User: The target is a DUF1344 domain-containing protein from Pseudomonas.

Target sequence: MKASATAWFAALALGLTAASAHADDLEGDIESIDKEAMSFVVDGKSFSTNEQTEYEDKLKSFGDLQQGMRVEVDYEETNGEMIATEIEIDD

Starting minibinder: SRLMRRIDDAERFLERAERAGRLPDEEEAVERISKVQKRARYLGRLFPELKAKYQAVKEFMRQARRQIRAYPTVEAIPVYLLLIRLAKRAAAQ

Computed backbone of the complex, before any changes:
Amino acid sequence: MKASATAWFAALALGLTAASAHADDLEGDIESIDKEAMSFVVDGKSFSTNEQTEYEDKLKSFGDLQQGMRVEVDYEETNGEMIATEIEIDD
Amino acid sequence: SRLMRRIDDAERFLERAERAGRLPDEEEAVERISKVQKRARYLGRLFPELKAKYQAVKEFMRQARRQIRAYPTVEAIPVYLLLIRLAKRAAAQ
Repeated sequence: MKASATAWFAALALGLTAASAHADDLEGDIESIDKEAMSFVVDGKSFSTNEQTEYEDKLKSFGDLQQGMRVEVDYEETNGEMIATEIEIDD
Repeated sequence: SRLMRRIDDAERFLERAERAGRLPDEEEAVERISKVQKRARYLGRLFPELKAKYQAVKEFMRQARRQIRAYPTVEAIPVYLLLIRLAKRAAAQ
């Protein structure tokens, strides 16, 4: 188990090594929140969240997001969809 | 470079825990990871033509943090180190 687990963890890590030309980050104030879609808008851009989205600093979940809150958003873009990978309070 | 020094600091912290046979303090590990990610974010904005490189550094560090939180066991430390070393390799390219 442990030796095999180490090997497959390494394989997963290598699978994530692709430099994503679509990964980026931005900061700004949350302009709006759509609780049904679990999405929010910063700098005129709509970001979706999912179960892989990580919340840092004082944020624990999507429910902590509030309009007017200043955030830093890391995201990946795929087929025009921007998916937040990490969100933290900016400052 | 400051980015490389921050990655080295995170690596050494985890190596000390590995040598001691002890689980590294999560809060201290996460803080060191955060410092790497913040520096990489700054560099990716300063040098947009190298954005893909610095985003790869950030992603490897994020995955290391995820493993530290998901698998808090001494036996997983080599996996944390592998991910940090991949970040270091990305930063050097």

Reply: Every structure and outcome here is a prediction, not a measurement.

User: The starting binder is our template, the design to beat. Is A to L at position 56 a downgrade? A56, in helix 3, has no steady target contact.

Reply: No, it is a predicted upgrade and becomes the template. L56 packs against target L16, T17 and S20, and binder F60 gains contact with target A13. Leucine probably fills space beside the target's helix that alanine cannot reach.

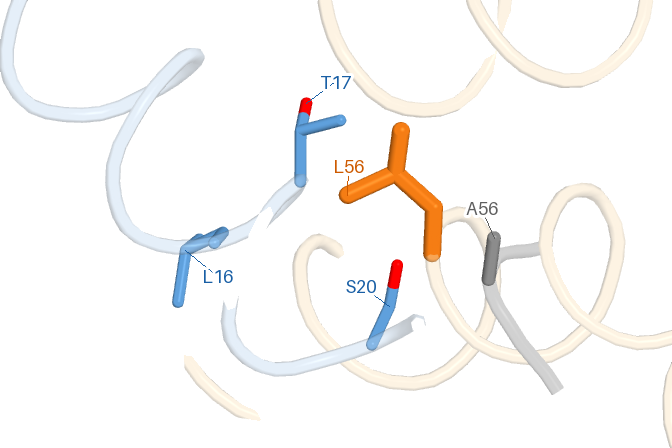
A to L at position 56, with the old side chain gray, the new one orange, and target L16, T17 and S20 blue. The close-ups each come from a single predicted structure, whose polar contacts are dashed; the description keeps to bonds found in a majority of the models.

User: Do L to E at position 50 and E to L at position 59 together reduce affinity? Loop residue L50 has no regular partner, while E59 in helix 3 lies near target E76.

Reply: No, predicted affinity increases, and both substitutions join the template. E50 also stays free, while L59 rests on target A19 and S20. Binder Q55 picks up target S20, and binder R62 hydrogen-bonds to the target backbone at Q52 and T85, though binder R66 loses a bond to that Q52. Replacing charge repulsion with nonpolar packing likely helps, but the pair shares the credit.

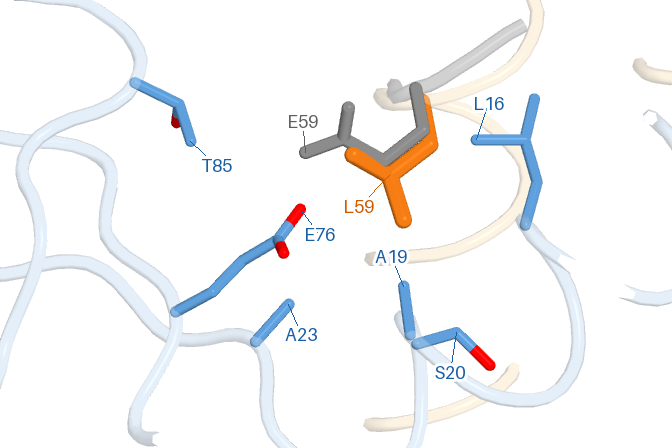
E to L at position 59, with target A19, S20 and E76.

User: Where does R to N at position 41 land relative to the template? R41, in helix 2, lies against target D25 and E72 and forms salt bridges with E72 and E88.

Reply: Far below it in the predictions, so R41 stays. No reliable bound arrangement emerges. Asparagine is short and neutral, so it presumably cannot replace arginine among these acidic groups.

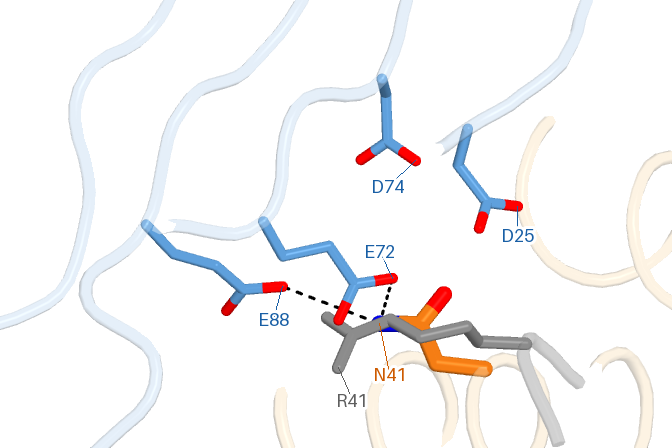
R to N at position 41, with target D25, E72 and E88.

User: Should Q to A at position 55 count as a downgrade? Q55, in helix 3, touches target S20, A23 and D24 and hydrogen-bonds to D25.

Reply: Yes, a large predicted downgrade, and it is dropped. The binder's placement becomes uncertain. Alanine would give up the hydrogen bond and much of the packing where the target's helix leads into a strand.

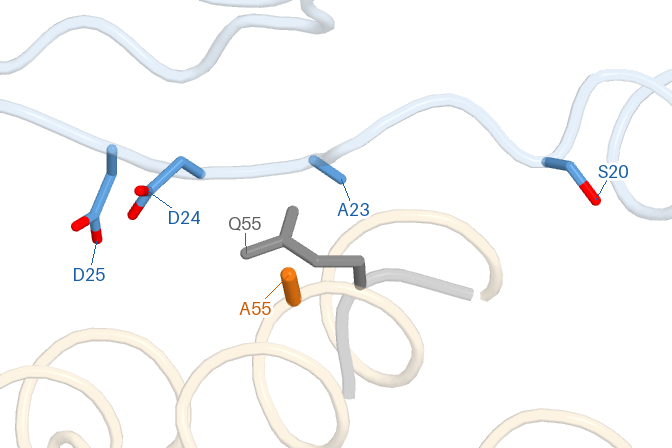
Q to A at position 55, with target S20, A23, D24 and D25.

User: Does affinity fall with Q to M at position 37 plus L to E at position 59? Q37, in helix 2, grazes target E86, and binder L59 sits on target A19 and S20.

Reply: Yes, predicted affinity falls sharply, and neither is kept. M37 still only brushes target E86. E59 touches target A18 but again sits near E76. Binder L56 loses target L16, and binder R62 trades its backbone bonds for salt bridges with target D74 and E86. Renewed repulsion is a plausible cause, although methionine may contribute.

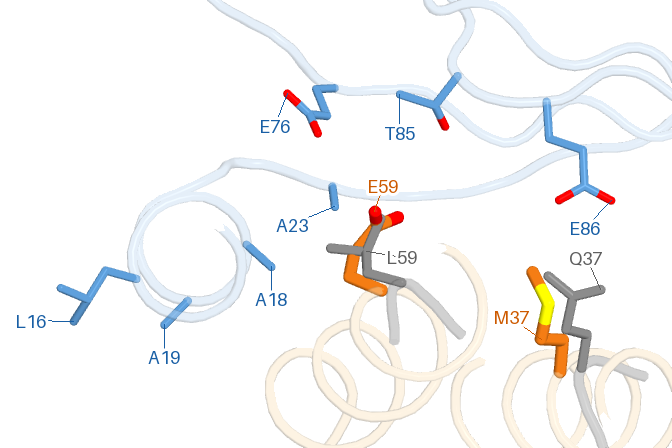
L to E at position 59 and Q to M at position 37, with target A18, A19, E76 and E86.

User: Where does R to N at position 41 land when paired with R to S at position 66? R41 bridges to target E72 and E88. R66, in helix 3, pairs with target E54 and bonds to the Q52 backbone.

Reply: It is predicted far below the template and set aside, with no dependable structure. N41 alone already causes a large drop, so this says little about serine.

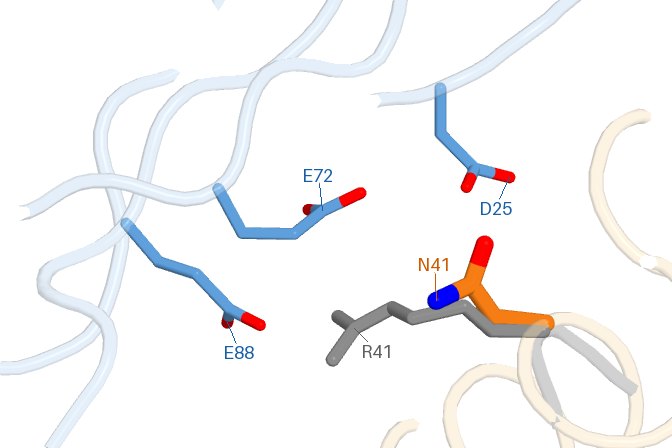
R to N at position 41, overlaid on the template's pose, with target D25, E72 and E88.

User: Is Q to R at position 55 a downgrade? This is the glutamine that hydrogen-bonds to target D25 and touches S20, A23 and D24.

Reply: Yes, a large one by prediction, so Q55 remains. The variant finds no convincing placement. Despite the nearby acids, arginine may be too long for the space that glutamine occupies.

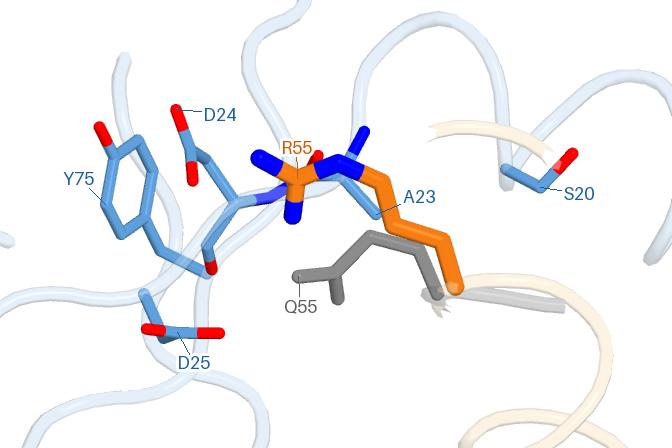
Q to R at position 55, overlaid on the template's pose, with target S20, A23, D24 and D25.

User: Does Q to A at position 67 reduce affinity? Q67, in helix 3, only skims target W8.

Reply: Yes, computed affinity drops steeply, and Q67 is retained. A67 has no lasting contact. Packing also disappears between binder Q55, L56 and Q63 and target S20, L16 and L12, respectively. The binder may shift along the target's helix, but Q67's own faint contact does not explain so large an effect.

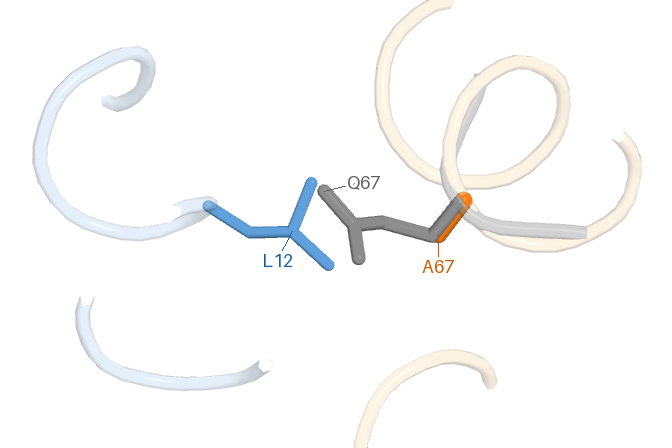
Q to A at position 67, with the template overlaid on the variant's pose beside target L12.

User: Where does a variant with Q to N at position 55 and R to L at position 65 land? Q55 bonds to target D25. R65, also in helix 3, forms salt bridges with target E54, E56 and E86.

Reply: Far below the template, as modelled, and it is discarded. Its contacts cannot be assigned with confidence. Asparagine may fall short of target D25, and leucine cannot pair with acids, but the two effects are not separable here.

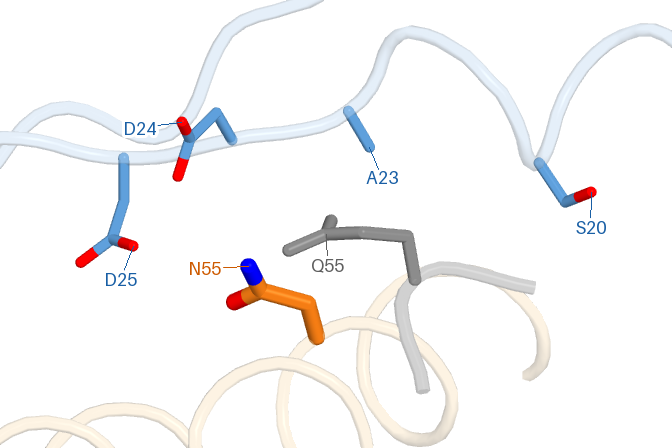
Q to N at position 55, with target S20, A23, D24 and D25.

User: Should R to Y at position 45 with F to M at position 60 be considered a downgrade? R45, in helix 2, bridges to target D25, E27 and E72. F60, in helix 3, leans on target A13 and L16.

Reply: Yes, a large computed downgrade, and the template stands. Y45 holds no steady contact, and M60 only grazes target L16. Binder R41 switches a salt bridge from target E88 to E27. Lost charge pairing and thinner nonpolar packing could both matter.

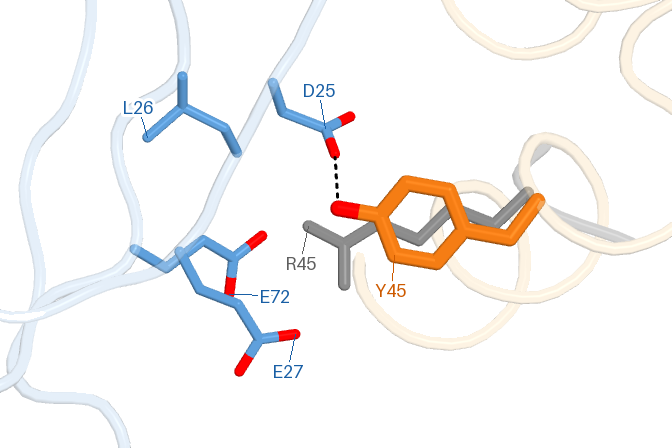
R to Y at position 45, with target D25, E27 and E72.

User: Does R to Y at position 62 weaken binding? R62, in helix 3, forms a salt bridge with target E54 and hydrogen-bonds to the backbone of Q52 and T85.

Reply: Yes, binding is expected to be much weaker, so R62 stays. There is no trustworthy model of the complex. A rigid, neutral ring probably cannot reproduce arginine's combination of charge and hydrogen-bond donors.

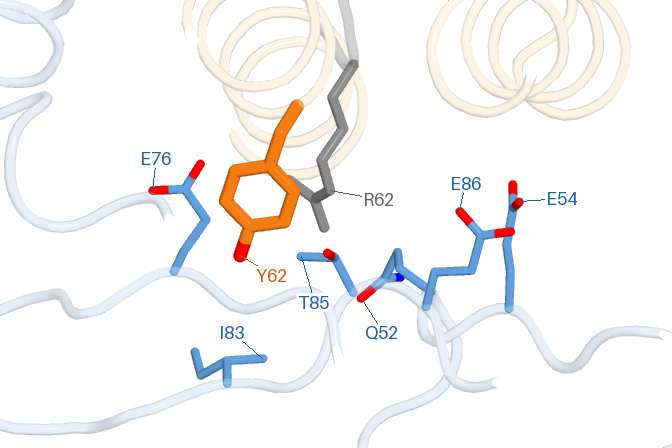
R to Y at position 62, with target Q52, E54 and T85.

User: Where does L to I at position 56 land? L56 nestles against target L16, T17 and S20.

Reply: Its predicted standing is far below the template, which keeps leucine. I56 retains only target S20. Isoleucine is similarly hydrophobic but branches closer to the backbone, which suggests that shape matters here.

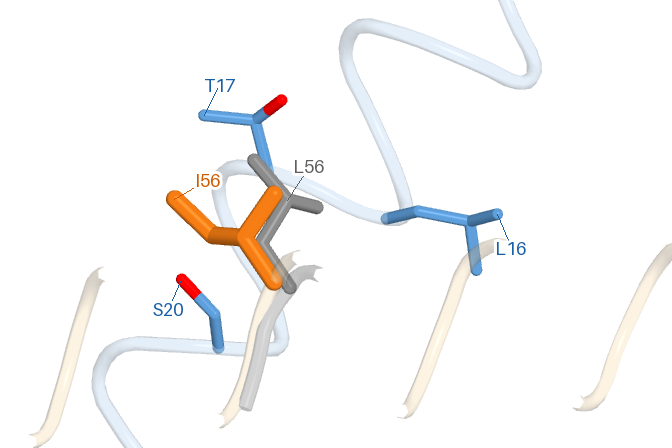
L to I at position 56, with target L16, T17 and S20.

User: Is R to E at position 41 plus R to W at position 65 a downgrade? R41 pairs with target E72 and E88, and R65 with target E54, E56 and E86.

Reply: Yes, a severe predicted downgrade, and neither carries forward. The binding geometry is unresolved. Glutamate likely repels one acidic patch while tryptophan brings uncharged bulk to the other, though their separate costs are unknown.

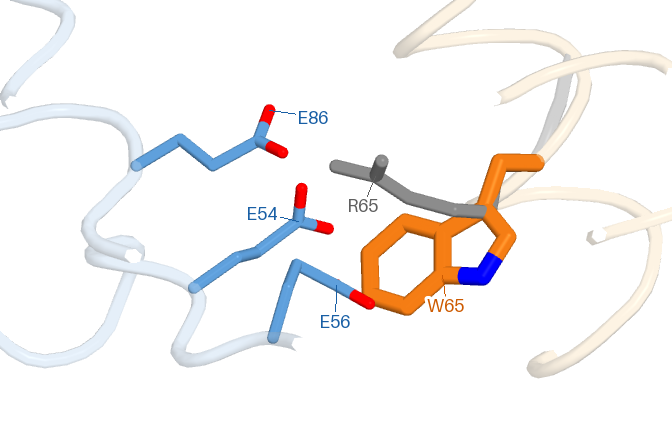
R to W at position 65, overlaid on the template's pose, with target E54, E56 and E86.

User: Do R to K at position 65 and R to Y at position 69 reduce affinity? Both helix 3 arginines bridge to target E56, and R65 also reaches target E54 and E86.

Reply: Yes, modelled affinity decreases greatly, so both arginines remain. No clear docking position is found. Lysine keeps the charge with less reach and fewer hydrogen-bonding options, while tyrosine removes a charge. Either could be responsible.

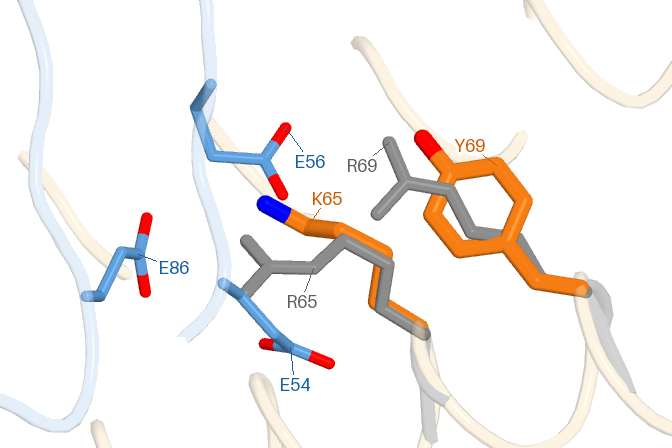
R to K at position 65 and R to Y at position 69, overlaid on the template's pose, with target E54, E56 and E86.

User: Where does A to V at position 10 with Q to R at position 37 land? A10, in helix 1, has no steady target contact, and Q37 lightly touches target E86.

Reply: Above the template in the predictions, so both are carried forward. V10 makes no regular contact either, while R37 forms salt bridges with target D74 and E86. Binder R66 regains a hydrogen bond to target Q52, and binder R69 adds a bridge to target E54. The added charge pairing is a likely explanation, but neither substitution appears alone.

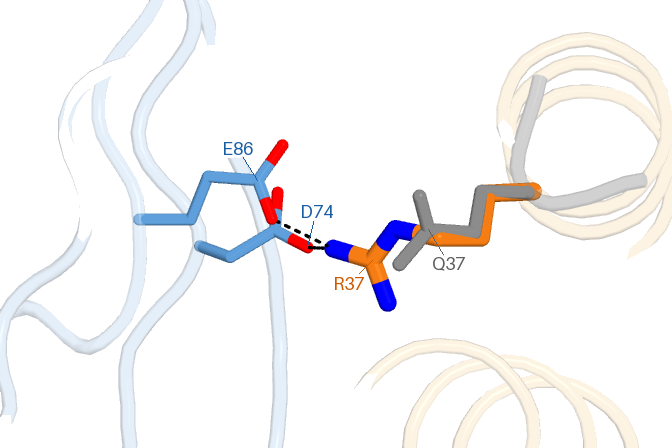
Q to R at position 37, with target D74 and E86.

User: Should K to I at position 51 with Q to M at position 63 count as a downgrade? Both sit in helix 3, where K51 forms a salt bridge with target D24 and Q63 rests on target L12.

Reply: Yes, a large downgrade is predicted, and the template is unchanged. The variant cannot be placed reliably. Losing the salt bridge may be costly, although an effect of methionine cannot be excluded.

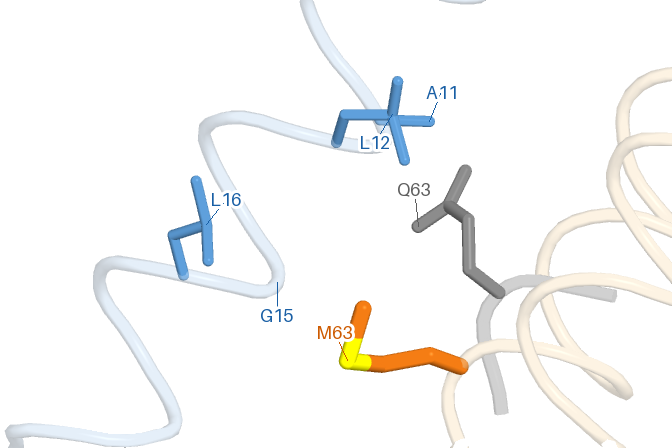
Q to M at position 63, with target A11, L12, G15 and L16.

User: Which design is best overall, and what does this target want from a binder?

Reply: The best design is: SRLMRRIDDVERFLERAERAGRLPDEEEAVERISKVRKRARYLGRLFPEEKAKYQLVKLFMRQARRQIRAYPTVEAIPVYLLLIRLAKRAAAQ

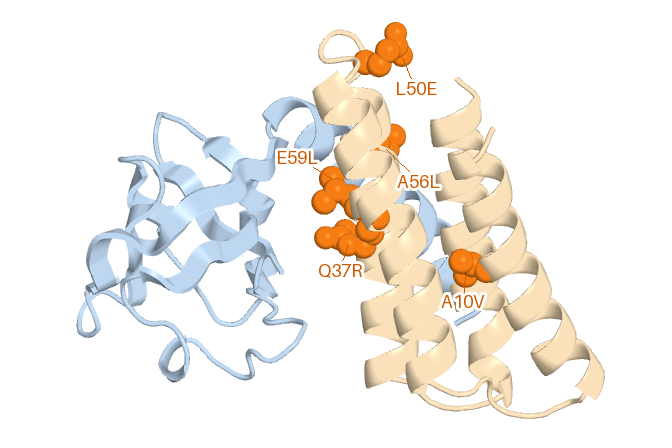
The whole final complex, with the target pale blue, the binder pale orange, and side chains that differ from the start as orange spheres.

It carries V10, R37, E50, L56 and L59, and is predicted to be far better than the start, with a confidently modelled interface.

The predictions favor long, positive side chains facing the target's acidic strands and loops. Binder R37, R41 and R45 in helix 2 together engage target D25, E72, D74, E86 and E88. Binder R62, R65, R66 and R69 in helix 3 gather around target Q52, E54 and E56, while binder K51 and K58 add bridges to target D24, D25 and D74. Of these, R41 and R62 have the direct support of single substitutions.

Along the target's helix, the predictions favor well-fitted nonpolar side chains: leucine at binder position 56 and, judging from paired substitutions, leucine at 59 and phenylalanine at 60. Binder V79, L82 and L83 also cover target F9, though no variant probes them. Between the nonpolar and acidic regions, binder position 55 prefers glutamine to alanine or arginine.

The predictions argue against removing interface arginines, placing acids opposite acids, or swapping leucine for isoleucine at binder position 56. They also caution against treating a lightly contacting residue, such as binder Q67, as dispensable.